Q: The target is the molybdopterin synthase sulfur carrier subunit from Bacteroidota.

Target sequence: MPTLIIPTPLRKFTDSQGTFSAPADTVKSLLASLAEAHPGLKPHLFEDSGALRSFIRVYVGDEDIHALQGEDTPLDGRDDVSIIPAIAGGVGRSIL

Starting nanobody, numbered sequentially along the chain: QVQLQESGGGLVQAGGSLRLSCAASGRTFSDYAMGWFRQAPGKEREFVTAISSSGDSTNYADSVKGRFTISRDNAKNTAYLQMNSLKPEDTAVYYCAGQVWGYTSDPKYWDYWGQGTQVTVSS

In silico complex, binder last:
Amino acid sequence: MPTLIIPTPLRKFTDSQGTFSAPADTVKSLLASLAEAHPGLKPHLFEDSGALRSFIRVYVGDEDIHALQGEDTPLDGRDDVSIIPAIAGGVGRSIL
Amino acid sequence: QVQLQESGGGLVQAGGSLRLSCAASGRTFSDYAMGWFRQAPGKEREFVTAISSSGDSTNYADSVKGRFTISRDNAKNTAYLQMNSLKPEDTAVYYCAGQVWGYTSDPKYWDYWGQGTQVTVSS
């Protein structure tokens, strides 16, 4: 099963767990499974339209999915998926 | 979800002090980092300060360091901005804001906003 690495700020919504694994064929289905398992995450990950919030970047391994097939990017059982906010403005890290 | 309401704005003389409050309604105030932004006429909304959900970590814009202090009381669901040594250039509408992510001072990362309270510093 692919593994999603949960960003530290969101772990308050996942019972303090740092990872989430589920059967999923694509990035889209893995994110949907995460939101179903942890409904408190939905407003922090998705717009009302169902689209990911515009500042969120998704990586499969070291590759941004924008350089792949976007949310349709296929996953296998060894893939690590990361969700992180895009950091603009040059500080390069959290202000808190 | 959280709804935010600022209070404590007004007119104050340069060198004076003012304390803003941001009352949160709804559940889970302690889940959110809180911040203050300000917007002067004709300018972009700018970051002033932020405090982590626990209150253990703070950040200040350079223009307010040493003069402004952010705090929070999670039992009262309220964040505060103590503003000392006020200058005419501090005149703006002050907004409190909340976010889960806590990652940058960029307004687009902040999920919840109050309606704003006017602060006017006269010479």

A: Every structure and binding outcome here is a prediction, with no affinity measurement behind it.

Q: The first round makes Y103V/T104I in CDR3. What happens?

A: The pair comes out ahead in the prediction and becomes the reference. Tyr103 lay against target Pro85, Ile87 and Ser94, and Thr104 against Ile87. The binder now sits differently: Val103 meets target Phe55 and Gly92, while Ile104 lines the Arg93 to Ile95 tail, hydrogen bonding backbone to backbone with Arg93. This may outweigh the lost salt bridge between binder Asp111 and target Arg53, though neither substitution is tested alone.

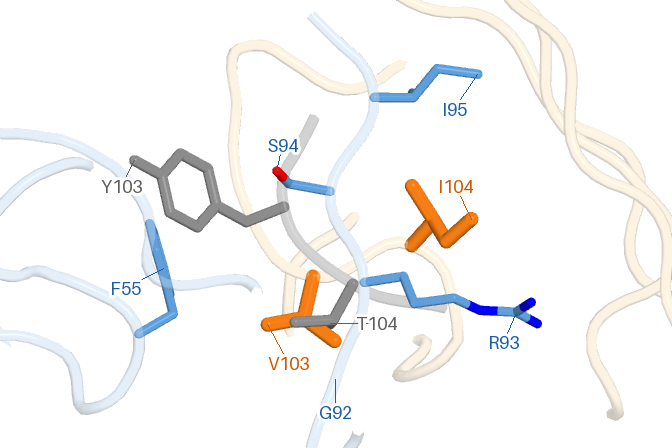
Y103V/T104I near target Phe55 and Gly92 to Ile95, with the old binder laid onto the new pose, old side chains gray, new ones orange and target residues blue. Only one of the repeated predictions is pictured each time, with dashes for its possible hydrogen bonds; the text follows the consensus of the predictions, so the two can differ.

Q: What about D111Y, also in CDR3?

A: It comes out far behind. Asp111 only grazed target His44, and with tyrosine the complex cannot be placed reliably. So faint an original contact does not explain the drop.

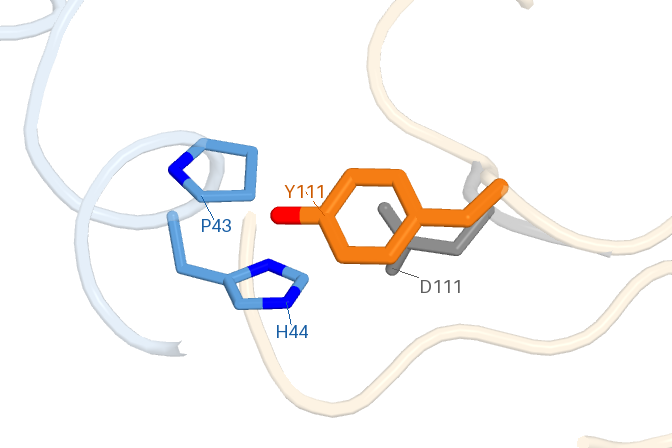
D111Y near target Pro43 and His44, with the variant laid onto the earlier pose.

Q: And W101I, in the same loop?

A: The prediction puts it far behind, with no dependable binding geometry. Trp101 filled a hydrophobic pocket including target Pro7, Pro9, Leu10, Phe55, Ile56 and Pro85, and hydrogen bonded to the His44 backbone. Isoleucine probably fills too little of it, and its side chain cannot donate that bond.

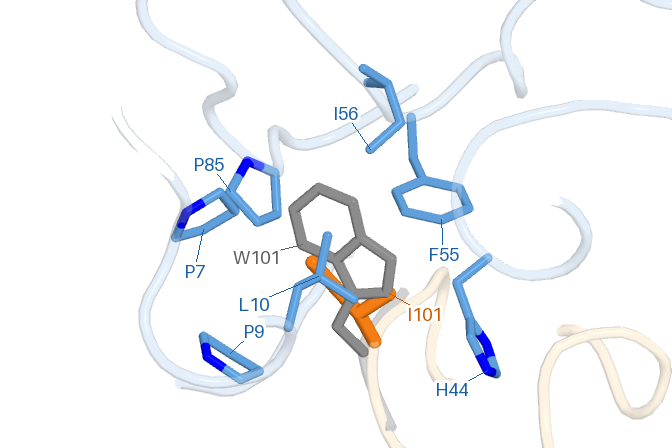
W101I among target Pro7, Pro9, Leu10, His44, Phe55, Ile56 and Pro85.

Q: How does S52D/W101F/I104L fare?

A: It comes out behind. Phe101 keeps much of the pocket but loses target Ile83, Ile84 and the bond to His44. Leu104 gives up the backbone bond to target Arg93, while Asp52 in CDR2 settles against Leu96. Either lost bond could contribute.

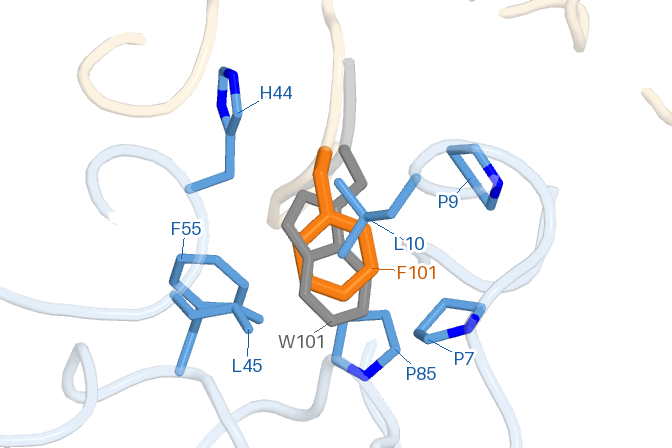
W101F among target Pro7, Pro9, Leu10, His44, Leu45, Phe55 and Pro85.

Q: What does T58Y/W101Y do?

A: This variant lands far behind, and its placement is uncertain. Thr58 in CDR2 only brushed target Ile95. Tyr101 may match the pocket less well than tryptophan, although Tyr58 could share the blame.

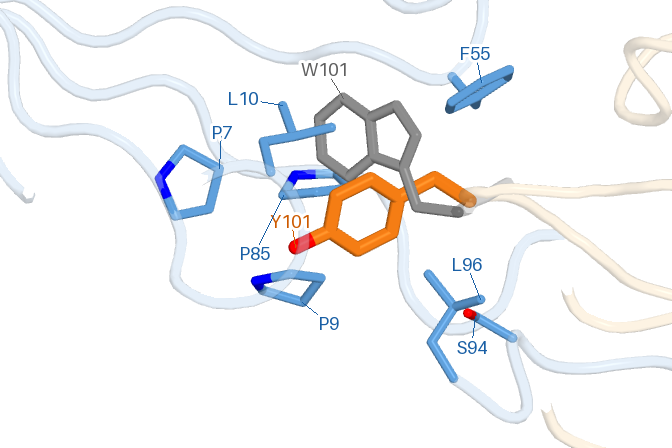
W101Y with target Pro7, Pro9, Leu10, Phe55, Pro85, Ser94 and Leu96.

Q: What follows from Y109A in CDR3?

A: It comes out ahead and is the new reference. Tyr109 touched target Arg53 and Phe55 and hydrogen bonded to Ser54; alanine keeps only Phe55. Meanwhile, binder Trp101 gains target Leu45, and Val103 trades Phe55 for Pro85 and Ala86. Removing bulk may let the loop settle better.

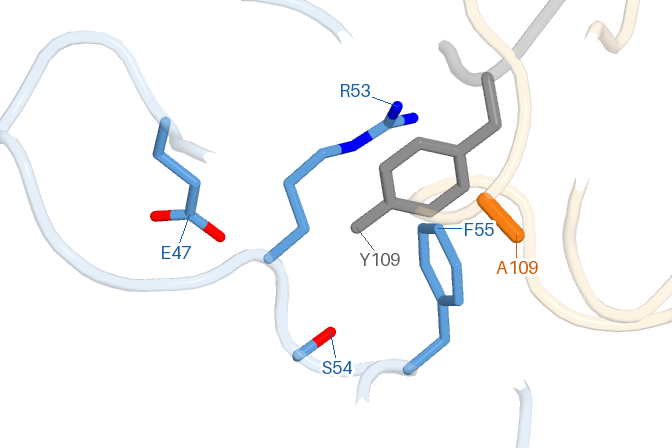
Y109A beside target Glu47, Arg53, Ser54 and Phe55.

Q: And G102H, next to the tryptophan?

A: That falls behind in the prediction. The Gly102 backbone bonded to target Ser94, whereas His102 bonds to and rests against Leu96. Binder Trp101 loses target Pro9, suggesting that a side chain here disturbs its seating.

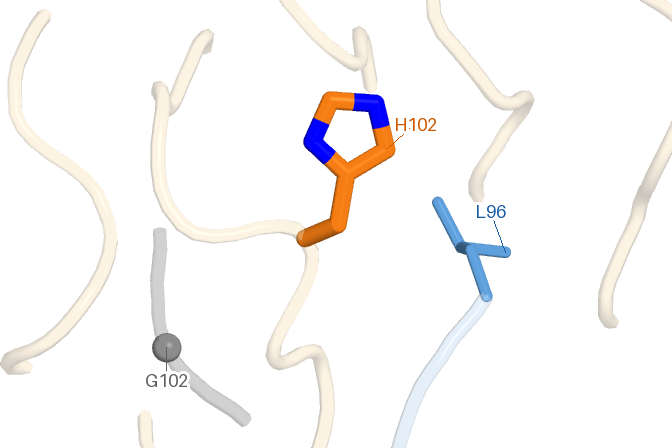
G102H beside target Leu96, with the old binder laid onto the new pose.

Q: What about S53D/D111Y?

A: Together they come out far behind. In CDR2, Asp53 swaps serine's faint contact with target Leu96 for a salt bridge to Lys12. In this reference, however, Asp111 had a hydrogen bond to target His44 and a salt bridge to Arg53. Tyr111 touches both residues without either bond, which may be the cost.

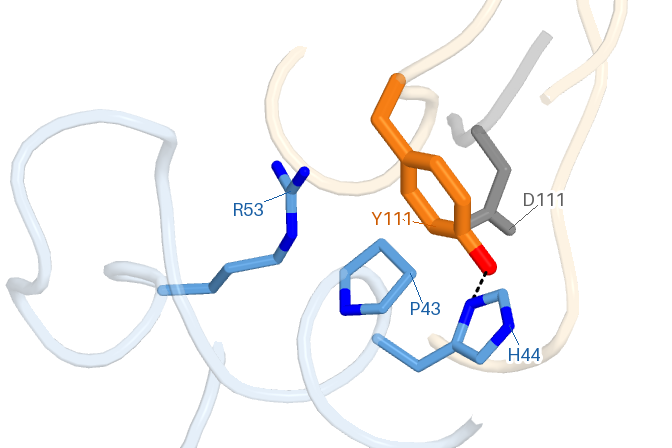
D111Y near target Pro43, His44 and Arg53.

Q: How does G102V/K108N/D111L compare?

A: It trails far behind, without a trustworthy model of the complex. The Gly102 and Lys108 backbones bonded to target Ser94 and Arg53, respectively. Valine could constrain the loop, and leucine cannot reproduce Asp111's polar bonds, but the effects are inseparable.

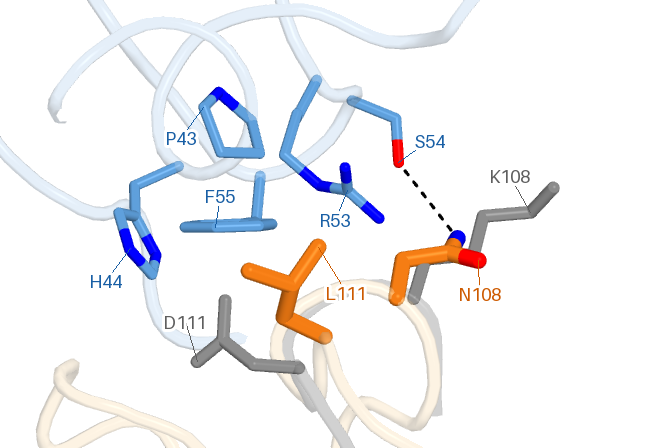
D111L/K108N near target Pro43, His44, Arg53, Ser54 and Phe55.

Q: And I104T/D111Y?

A: This combination comes out ahead and takes over as the reference. The binder repositions, and the restored Thr104 leaves the target's tail for Ile87. Tyr111 gives up aspartate's salt bridge but hydrogen bonds to target His44 and nestles against His44, Arg53 and Phe55. In CDR1, Asp31 gains contact with target Lys12 and Phe13, and Tyr32 with His44. Tyr111 fared badly both times alongside Ile104, so its value seems to depend on the pose that Thr104 permits.

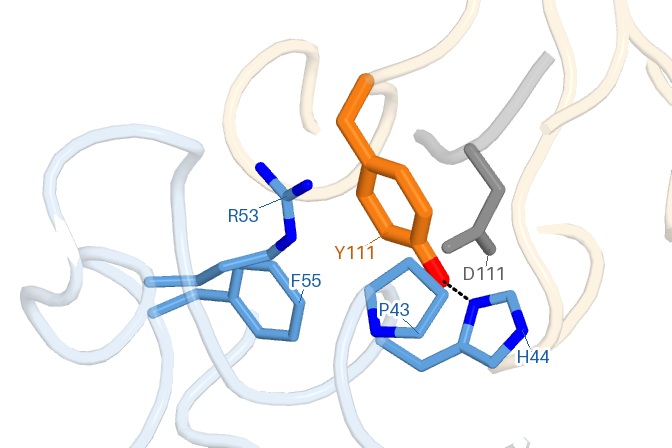
D111Y against target Pro43, His44, Arg53 and Phe55.

Q: What happens with S52A/S57R in CDR2?

A: The prediction leaves it far behind. Neither position holds a lasting contact with the target before or after, so the contacts offer no explanation.

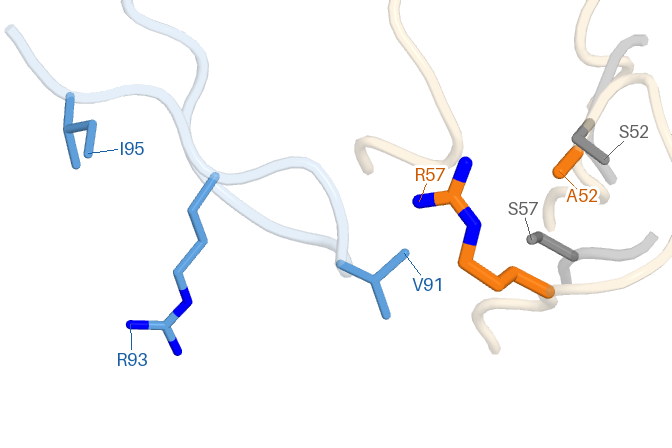
S57R/S52A with target Val91, Arg93 and Ile95.

Q: What about N59I/V103F?

A: It comes out behind. Position 59 in CDR2 stays unengaged, and Phe103 merely skims target Val91 and Gly92, as valine skimmed Ile95. Binder Asp31 loses target Phe13 and Trp101 loses Pro9, so the added hydrophobic bulk may unsettle useful contacts.

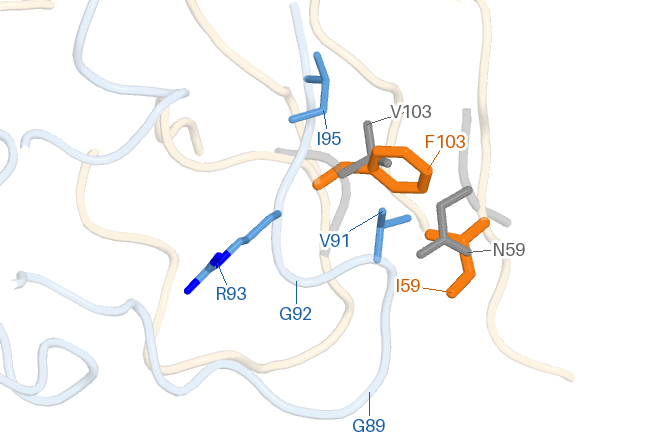
N59I/V103F with target Gly89, Val91, Gly92, Arg93 and Ile95.

Q: And S57R alone?

A: Alone, it also comes out far behind, so it could account for the drop with S52A. Like serine, Arg57 finds no stable partner, and binder Lys108 even gains target Phe55. Repulsion from target Arg93 is conceivable, but the contacts do not establish a cause.

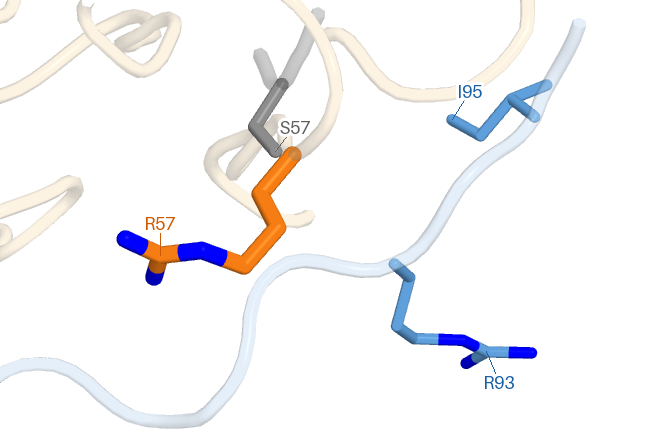
S57R with target Arg93 and Ile95.

Q: How does S53R/V100L do?

A: It ends up far behind, with no reliable pose. Ser53 grazed target Lys12, where arginine would bring like charges together. Val100 in CDR3 fitted against target Phe13 and His44, where leucine may be too long. Either could be responsible.

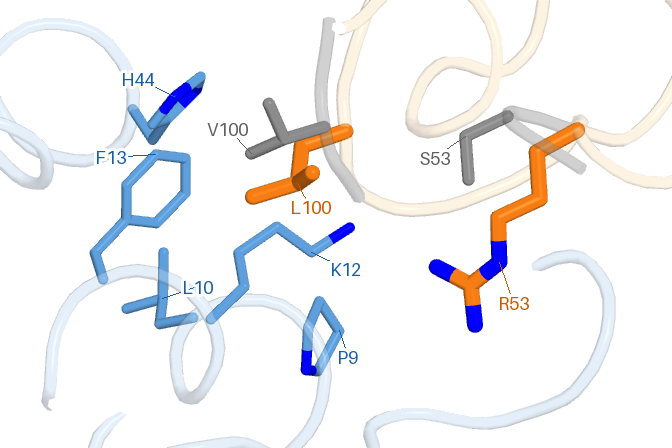
V100L/S53R near target Pro9, Leu10, Lys12, Phe13 and His44.

Q: What of Y111W/Y112I?

A: These come out far behind too. Trp111 touches target Pro43 and Arg53 but loses tyrosine's contacts with Phe55 and His44, including the hydrogen bond. Ile112 drops Tyr112's light touch on target Pro43 and His44. A larger ring apparently does not replace tyrosine's fit, though position 112 may contribute.

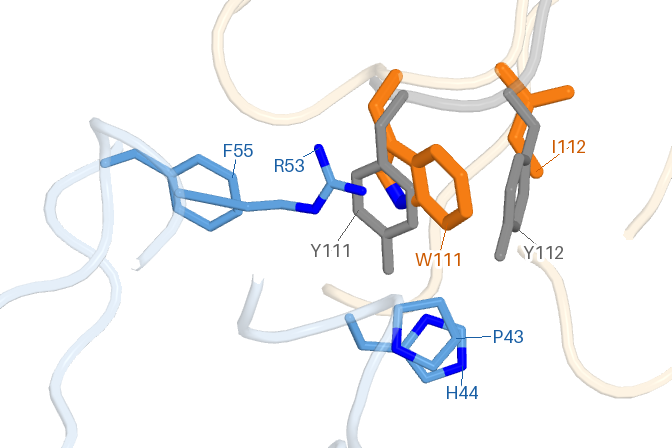
Y111W/Y112I near target Pro43, His44, Arg53 and Phe55.

Q: And S52A/S53D/D106N?

A: The trio comes out ahead in the prediction and becomes the reference. Asp53 turns a faint contact with target Lys12 into a salt bridge, while position 52 remains unengaged. In CDR3, Asn106 loses aspartate's bond to the target Ala88 backbone and only brushes that loop, but neighbouring Ser105 gains contact with target Gly89. The salt bridge is a plausible benefit, yet it is never isolated and did not rescue S53D/D111Y.

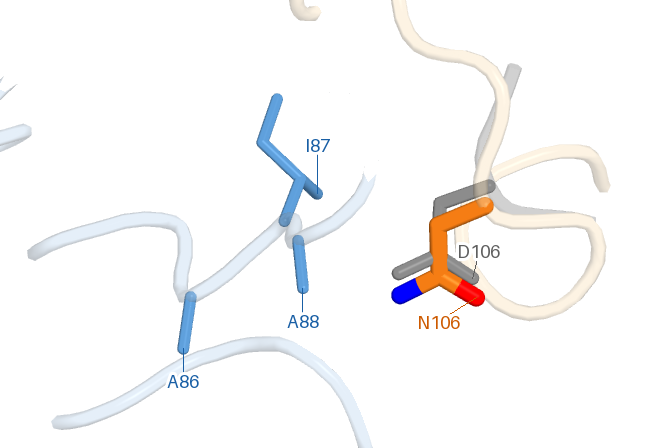
D106N beside target Ala86, Ile87 and Ala88.

Q: What does Y111G do?

A: It puts the design far behind. Glycine loses tyrosine's hold on target His44 and Phe55 and scarcely reaches Arg53. Binder Trp101 also loses its bond to the His44 backbone, suggesting that Tyr111 supports the neighbouring interface in this pose.

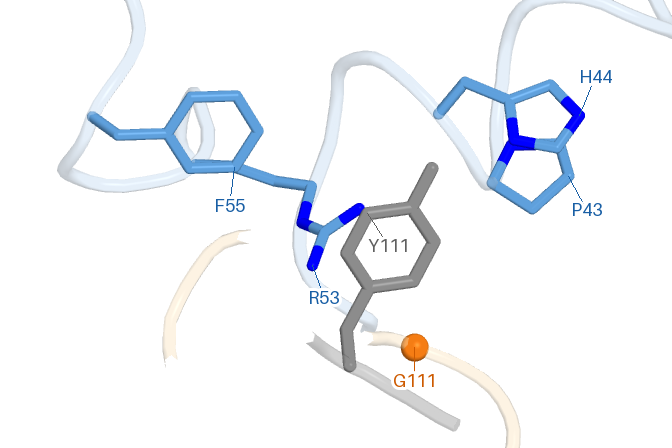
Y111G near target Pro43, His44, Arg53 and Phe55.

Q: And T104S/S105G/Y111D?

A: This set comes out far behind, and no convincing pose emerges. Thr104 touched target Ile87, Ser105 bonded to the Gly89 backbone, and Tyr111 spanned His44, Arg53 and Phe55. Shrinking all three probably removes too much support, even though aspartate served at 111 in earlier references.

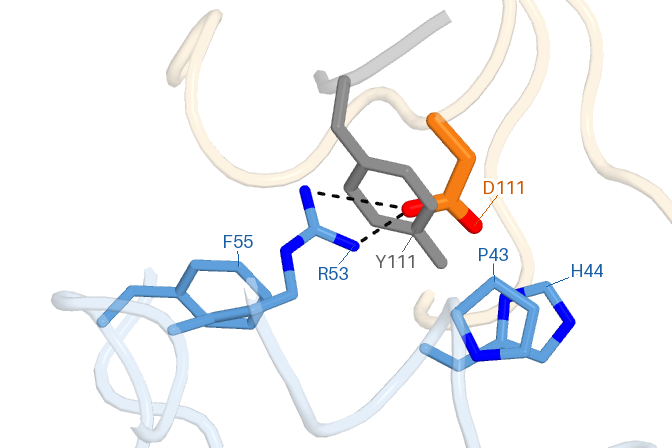
Y111D near target Pro43, His44, Arg53 and Phe55.

Q: Which design is best overall?

A: The reference from the S52A/S53D/D106N round, which comes out far ahead of the start with a confidently predicted interface. It carries S52A/S53D/Y103V/D106N/Y109A/D111Y, with position 104 back to threonine.

Final sequence: QVQLQESGGGLVQAGGSLRLSCAASGRTFSDYAMGWFRQAPGKEREFVTAIADSGDSTNYADSVKGRFTISRDNAKNTAYLQMNSLKPEDTAVYYCAGQVWGVTSNPKAWYYWGQGTQVTVSS

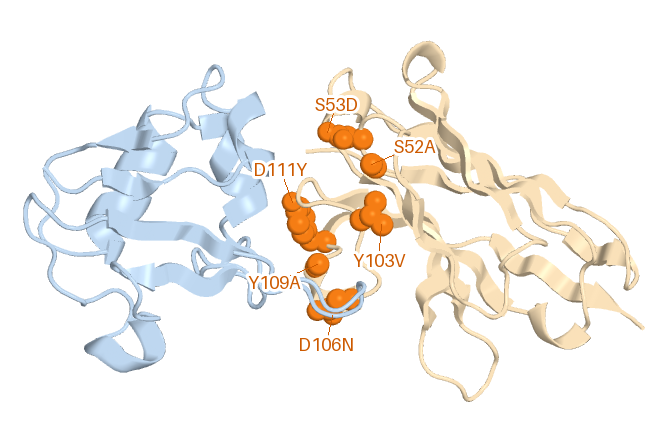
The whole final complex, with the target pale blue, the binder pale orange and side chains that differ from the start as orange spheres.

Q: What does this target want from a binder?

A: The predictions favor tryptophan at binder position 101, filling the pocket of target Pro7, Leu10, Leu45, Phe55, Ile56 and Pro85 while bonding to the His44 backbone. Beside it, they favor a compact valine at 100 against target Phe13 and His44, glycine at 102, and a small alanine at 109 against Phe55 and Ile87. Tyrosine at 111 suits target His44, Arg53 and Phe55 when paired with threonine at 104.

Around that core, the favored design has Thr104 and Ser105 along the target's Ile87 to Gly89 loop, Asp31 and Asp53 at target Lys12, and Tyr32 against His44.

The predictions discourage replacing Trp101 or Gly102, placing arginine at 57, pairing Tyr111 with Ile104, and removing Tyr111 once it is seated. Arginine at 53 and extra bulk at 100 or 103 also look unfavorable, though that evidence comes only from combined substitutions.